# Designing a minibinder for a TipAS antibiotic-recognition domain

The binder covers a mostly helical surface of a TipAS antibiotic-recognition domain-containing protein from Micrococcales. The surface is rich in aromatic side chains, with charged residues among them. The 77-residue minibinder meets it mainly through its second helix and the loop that follows, with further contacts from its first helix.

Target sequence: MRRKLGDKITDLQRLAGDLDRLLDAHEGGLALTEQEQSEIFGPAWDPSWTQQARDRWDGSAQWAEYVERSSQRTSDEWRSMASATDALHADLAGAMRSHVEPGTAEANALAERHRAAQSEHFHCTHSMHVLIARRYVTEAGFTAFYDDIEPGLAEWLTRIIDANATAKGVDPSSAQWI

Starting binder: MEEIRALAKDFVEVVPGATFLDMEKTEDGDLIFYYRAEDGEIKRIIVKGPNPDDPEQLENLKRALRYFFFIFYPFLR

The two are predicted to dock like this:
């Protein structure tokens, strides 16, 4: 009897944690505890930031796909994604410093890694990728974000994404959200 | 701080209809992003800020905003 009670307590504790993660994901959260979010995204991350994203984009198909994927994502999967994103940004900076030119096989492979990282949250087509990247050079905050990693990175990244999409048959000048 | 200010604008304008107005740093090191909401009210977002004497904390904020934008920026338009 005591062993069965201990097992039931453990099961209930796990269920409570699972429910908290599901509620967070439903409200546009990350299906992570506040401690997990701090450990993964850093101590400056505020769990309430996801509510702002939900307020903006709730109702779109991409948001619905993000919620579905995020609700099923484990803490370890988020850690892997964060680590892969950091490595990608470092590799992008390194390639630009080494004067890798847009349209080369190396640049296209990096652009595909970037598109794949975006696709962890919703299916990101090459047309969508071009449109997302357009804003890296038109929105000062995102320009600053990439250029803080490496000066000139925002513009270079946009160029390699455009060139990669062209190689895949997408005209960047007429890309559509499809 | 100019980099953070530019990021603050994009972060605030995630809110529907918001117009970024200004940013300030408190004595405790928090950052306050001021915006005008769609209804005309001036509102604020308080970001747990870096200790100004610890540059690692500023980098922590930049990393957190980077993850936020990487995850949610595609939904911005």
């Amino acid at each position: 009897m005591r062993r069965k009670l201990g097992d039931k307590i453990t099961d209930l504790q796990r269920l409570a944690g699972d429910l908290d993660r599901l509620l967070d994901a439903h409200e546009g959260g990350l299906a992570l505890t506040e401690q997990e979010q701090s450990e993964i995204f850093g101590p400056a991350w505020d769990p309430s930031w996801t509510q702002q994203a939900r307020d903006r984009w709730d109702g779109s198909a991409q948001w619905a796909e993000y919620v579905e994927r995020s609700s099923q994502r484990t803490s370890d999967e988020w850690r892997s994604m964060a680590s892969a994103t950091d490595a990608l940004h470092a590799d992008l900076a390194g390639a630009m410093r080494s004067h890798v030119e847009p349209g080369t096989a190396e640049a296209n492979a990096l652009a595909e890694r970037h598109r794949a990282a975006q696709s962890e949250h919703f299916h990101c087509t090459h047309s969508m990728h071009v449109l997302i990247a357009r804003r890296y050079v038109t929105e000062a905050g995102f320009t600053a974000f990439y250029d803080d990693i490496e000066p000139g990175l925002a513009e270079w990244l946009t160029r390699i994404i455009d060139a990669n999409a062209t190689a895949k048959g997408v005209d960047p000048s007429s890309a559509q959200w499809i | 701080m100019e980099e953070i200010r530019a990021l603050a604008k994009d972060f605030v304008e995630v809110v529907p209809g918001a117009t970024f107005l200004d940013m300030e740093k408190t004595e405790d090191g928090d950052l306050i992003f001021y915006y005008r909401a769609e209804d005309g009210e001036i509102k604020r977002i308080i970001v747990k800020g870096p200790n100004p004497d610890d540059p690692e904390q500023l980098e922590n904020l930049k990393r957190a905003l980077r993850y936020f934008f990487f995850i949610f920026y595609p939904f911005l338009r």

All structures here are modeled, so every effect on binding is a prediction, not a measurement. Each step makes one or more replacements in the working design, the best binder so far, and is compared with it.

## 1. F72L

The F72L variant is predicted to associate with the target less readily than the working design. Binder F72, at the end of helix 2, lies against target T50, A53, W57, W63 and Y66. The variant cannot be placed reliably, so its contacts are unknown. In this setting, the smaller leucine may leave part of the aromatic pocket unfilled. F72 stays.

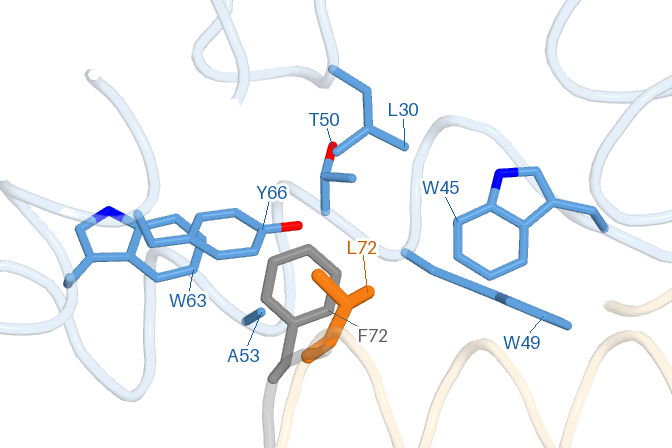
F72L near target T50, A53, W63 and Y66, with the old side chain gray, the new one orange and target residues blue. Here and below, any dashes link polar atoms that lie close in one sampled model; some don't hold up in repeat predictions, and the text doesn't count them.

## 2. F75Y + L76R

No effect on affinity is expected from F75Y + L76R. In the binder's terminal loop, F75 touches target W57, Q62, W63, Y66 and F122, and its backbone hydrogen-bonds to W57. Tyrosine keeps only the packing on W57. Binder L76 rests on target W57 and R135, whereas arginine just grazes R135. A new backbone hydrogen bond from binder Y73 to target R135 may offset some of the loss. Neither replacement is kept.

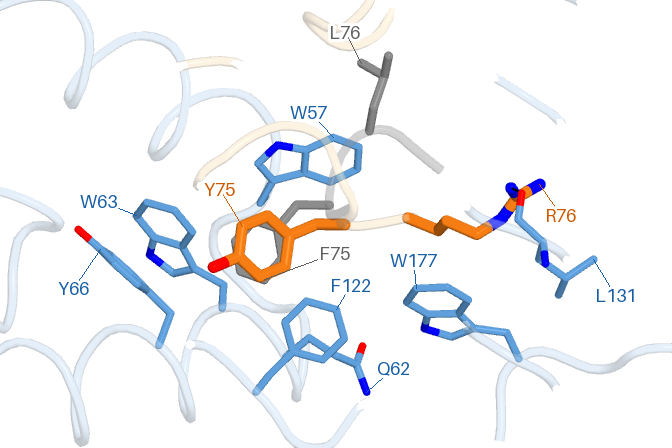
F75Y + L76R with target W57, Q62, W63, Y66 and F122.

## 3. L7I

The L7I variant is predicted to bind about as tightly as the working design. Binder L7, in helix 1, touches target F145, while isoleucine makes no lasting contact. The backbone bond from binder Y73 to target R135 appears here too. The leucine contact seems either minor or easily compensated, and the working design is unchanged.

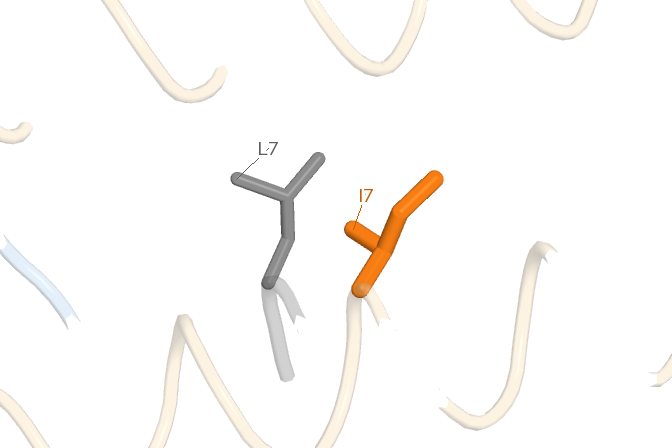
L7I, with the old binder laid onto the new pose and no target residue close enough to draw.

## 4. F75Y

After F75Y, the binder is predicted to bind more loosely. The variant has no dependable pose. Tyrosine adds a hydroxyl to a ring that sits among target W57, W63, Y66 and F122, where a polar tip may be hard to accommodate. That would fit its retreat from most of those residues in step 2, though the contacts do not explain why it has no predicted cost alongside L76R. F75 remains.

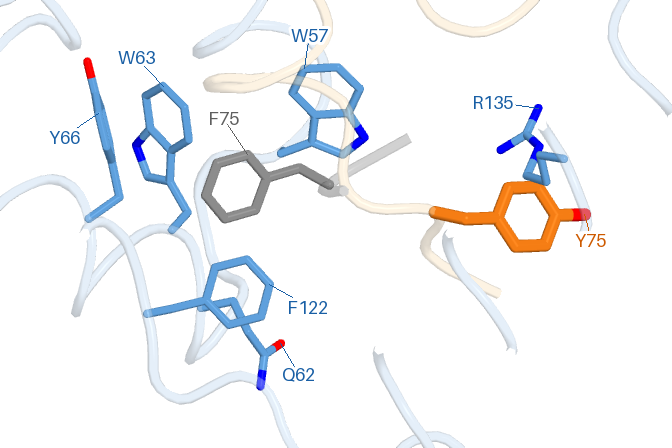
F75Y laid onto the earlier design's pose, with target W57, Q62, W63, Y66 and F122.

## 5. A64I + F72V

The modeled interaction of the A64I + F72V variant loses a great deal of strength against the working design, and no trustworthy pose emerges. Binder A64, in helix 2, fits against target A44, W45 and W49, where isoleucine could be too bulky. Valine at 72 takes even more volume out of the pocket than leucine does. Isoleucine and valine are also β-branched, which helices tend to disfavor. Their effects cannot be separated, and both are dropped.

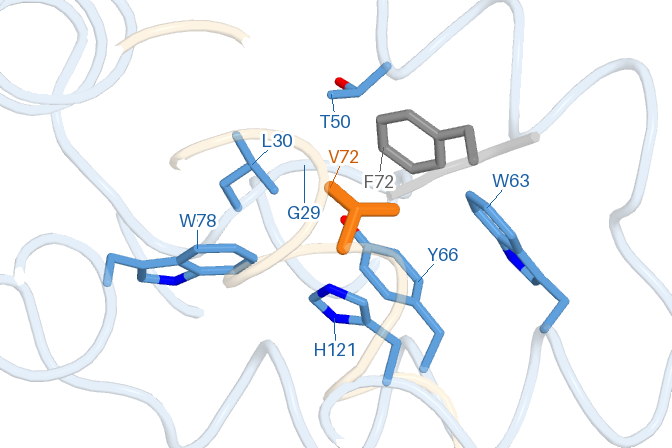
F72V laid onto the earlier design's pose, with target T50, W63, Y66, W78 and H121.

## 6. L61E + R63M + L76K

Applied together, L61E + R63M + L76K yield what is predicted to be a much looser binder. Its placement is uncertain. In the binder's helix 2, glutamate puts a charge where L61 touches target A44, and methionine cannot make the salt bridge that R63 forms with target D86. In the loop, lysine brings a positive charge to a position beside target R135. Any of these could contribute, and none is carried forward.

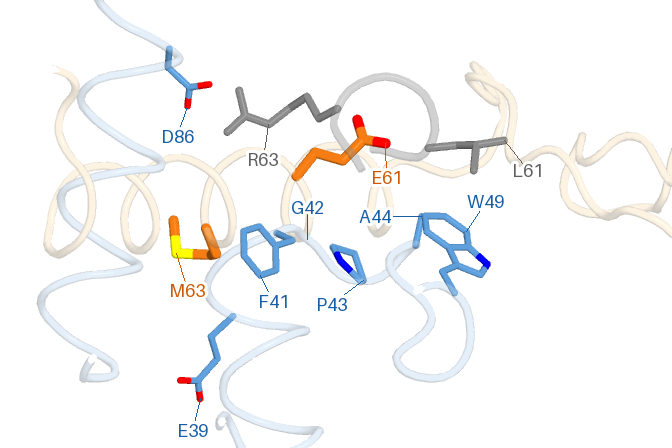
L61E + R63M laid onto the earlier design's pose, with target P43, A44, W49 and D86.

## 7. F69Q

The F69Q variant is expected to associate less readily than the working design. Binder F69, in helix 2, packs against target F142. No reliable pose shows what glutamine does, but a flexible polar side chain is probably a poor substitute in a contact between two rings. F69 is retained.

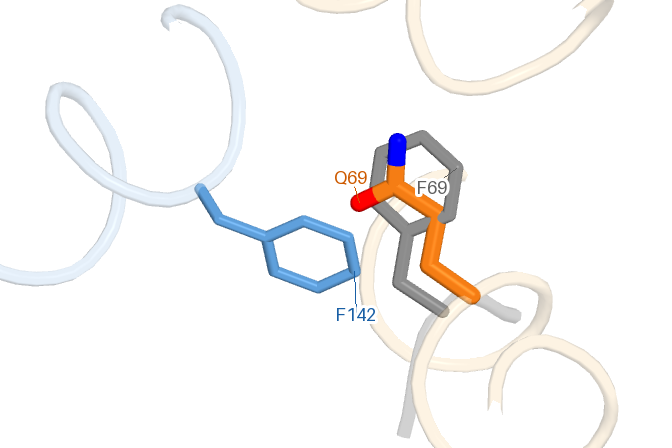
F69Q beside target F142.

## 8. Y73E

The expected effect of Y73E on affinity is neutral. Binder Y73, just past helix 2, hydrogen-bonds to target R135 and lies against R135 and F142. Glutamate still touches F142 but hydrogen-bonds to target Q118, Y136 and Y146 instead. Binder F70 also loses contact with target H114. The site evidently offers enough polar partners for an acid, but the trade looks even, and Y73 stays.

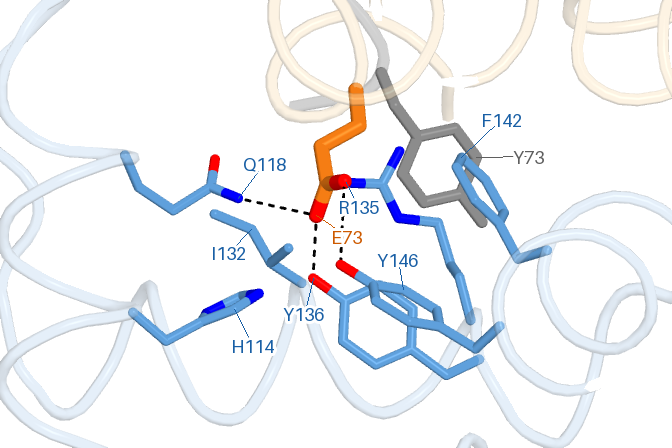
Y73E among target Q118, R135, Y136, F142 and Y146.

## 9. V14T + K62M + Y67W

The V14T + K62M + Y67W variant is predicted to bind less tightly than the working design. Threonine adds polarity where binder V14, in helix 1, meets target W57. In helix 2, methionine removes the charge that pairs K62 with target D148. Binder Y67 packs against target F41 and A82 and hydrogen-bonds to D86, and tryptophan is larger and lacks its hydroxyl. With no dependable pose or single variants, the cause stays open. All three are discarded.

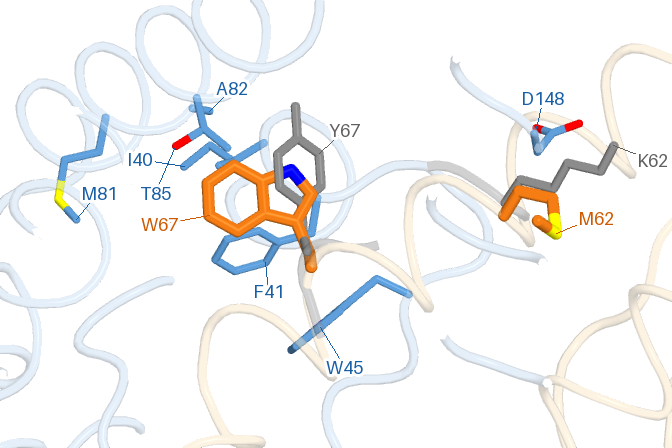
Y67W + K62M with target F41, W45, A82, T85 and D148.

## 10. F11I

After F11I, the binder is expected to hold the target more loosely. Binder F11, in helix 1, rests on target W49, as do helix 2 residues A64, L65 and F68. The variant's pose is unresolved, but losing the flat ring plausibly weakens this cluster around the tryptophan. F11 is kept.

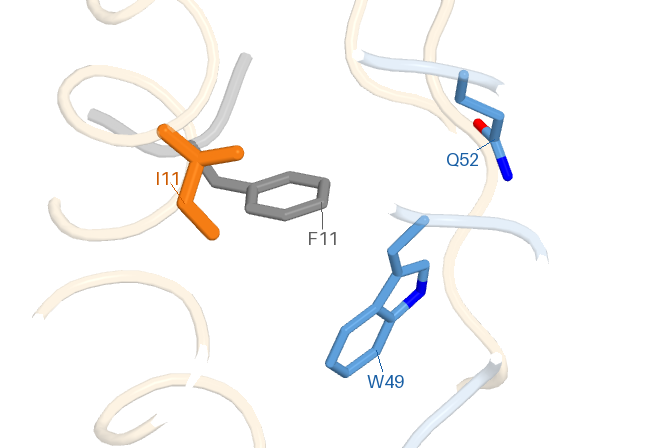
F11I near target W49 and Q52.

## 11. R77D

The interaction made by the R77D variant is predicted to keep the strength of the working design. R77, the binder's last residue, only brushes target R56 and W177, and aspartate finds no steady partner. Reversing the charge probably matters little at such a loosely engaged position. The replacement is not adopted.

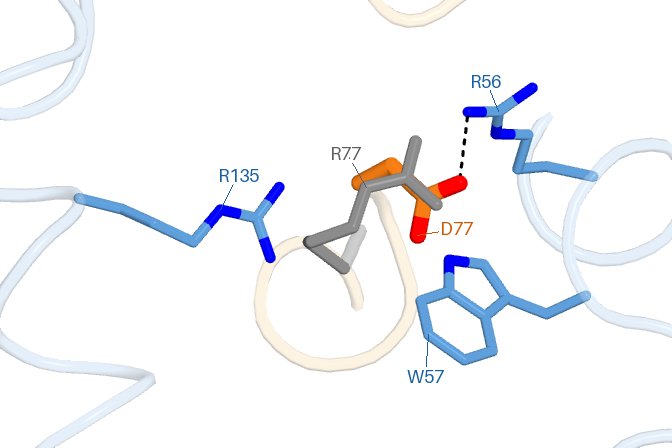
R77D with target R56, W57 and R135.

## 12. P50N + Y73F + L76P

P50N + Y73F + L76P yields a binder predicted to be tighter. In the loop before helix 2, binder P50 has no steady contact, while asparagine reaches target A44. Phenylalanine at 73 gives up tyrosine's hydroxyl, packs against target W57 and F142, and hydrogen-bonds to R135 through its backbone. Position 76 trades leucine's packing on target W57 and R135 for proline's on Q62 and W177, plus a backbone bond to W57.

Elsewhere, binder L7 gains target A144 and binder P74 gains target Q118, while binder F69 leaves target F142. Proline may steady the terminal loop, but no single replacement can be credited. All three enter the working design.

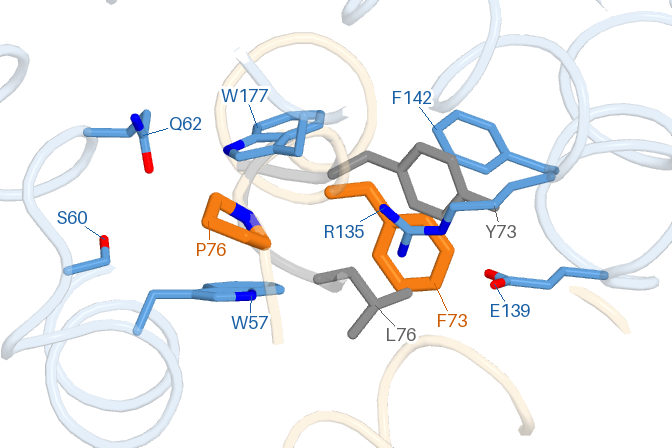
Y73F + L76P with target W57, Q62, R135, F142 and W177.

## 13. F73D

The F73D variant is predicted to associate more readily than the working design. Aspartate gives up the ring's packing on target W57 and F142 but keeps the backbone bond to R135. It adds a salt bridge with R135 and a hydrogen bond to W57. Binder F69 returns to target F142, and binder F72 shifts from target W57 toward L30 and W45.

The charge pair probably outweighs the lost packing. Glutamate in step 8 takes other partners and brings no predicted gain, so side-chain length or the altered loop may matter as well as charge. D73 is carried forward.

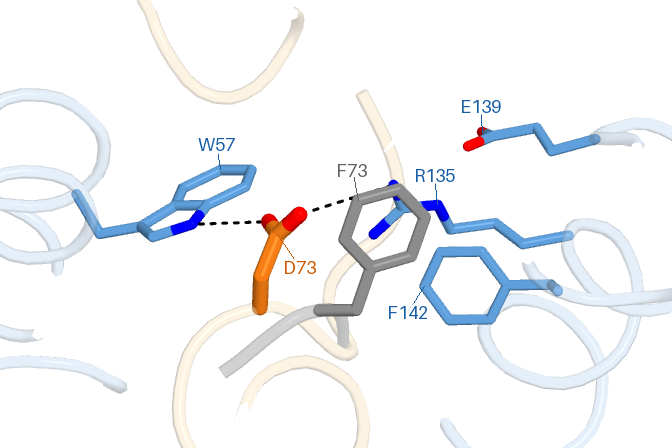
F73D with target W57, R135, E139 and F142.

## 14. F68L

The predicted effect of F68L on affinity is strongly detrimental. Binder F68, in helix 2, spans target W45, W49 and A53. Leucine keeps both tryptophans but does not reach A53. Binder L7 and F69 also lose target F145, and a new salt bridge from binder R77 to target E139 does not make up the difference. The full ring may be needed to seat the helix, although the contact changes look modest for so large a loss. F68 stays.

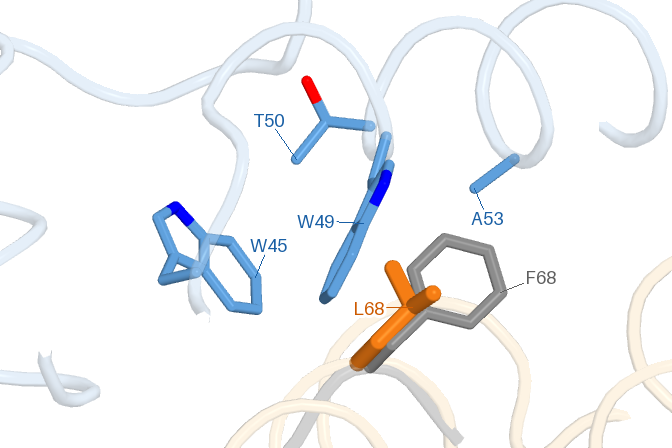
F68L with target W45, W49, T50 and A53.

## 15. F72L + F75W

The F72L + F75W variant is predicted to bind more tightly than the working design. Leucine at 72 keeps the phenylalanine's contacts with target W45, T50, A53, W63 and Y66, losing only L30. Binder F75 by now touches target W57, Q62, F122 and W177, with a backbone bond to R135. Tryptophan keeps all of these and adds W63 and Y66.

F72L alone is predicted to be unfavorable in step 1. Here the larger ring at 75 may fill space that leucine frees, since both touch target W63 and Y66. The loop has also changed since then, and F75W is never tried alone, so the gain belongs to the pair in this setting. Both are kept.

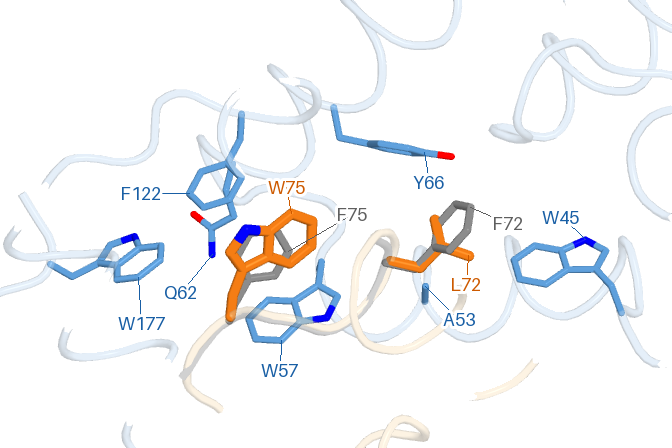
F72L + F75W with target W45, A53, W57, Y66, F122 and W177.

## The resulting design

The best design comes from step 15 and differs from the start by P50N + F72L + Y73D + F75W + L76P. It is predicted to bind far better than the starting binder, and its interface is modeled with confidence.

Final binder: MEEIRALAKDFVEVVPGATFLDMEKTEDGDLIFYYRAEDGEIKRIIVKGNNPDDPEQLENLKRALRYFFFILDPWPR

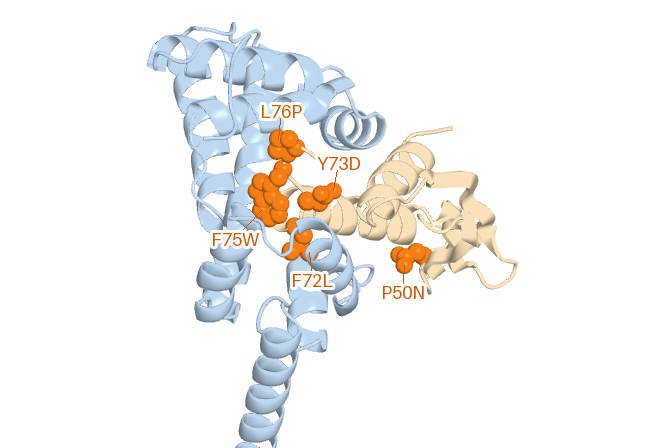
The final complex, with the target pale blue, the binder pale orange and side chains that differ from the start as orange spheres.

## What this target wants

The predictions favor a hydrophobic face on the binder, with phenylalanines at 11 and 68 against target W49 and at 69 against target F142. Binder F70 and I71 also make broad contacts, though neither is varied. A small residue at 64, tyrosine at 67 and positive charges at 62 and 63, facing target D148 and D86, look worth preserving, but they are only changed in combinations.

Toward the binder's C terminus, the predictions favor aspartate at 73 to pair with target R135, and leucine at 72 together with tryptophan at 75 to fill the pocket around target W63 and Y66. Proline at 76 and asparagine at 50 accompany a predicted gain, without separate evidence for either. Positions 7 and 77 tolerate the replacements tried.

The predictions argue against removing the rings at 11, 68 or 69, shrinking 72 on its own, or introducing tyrosine alone at 75.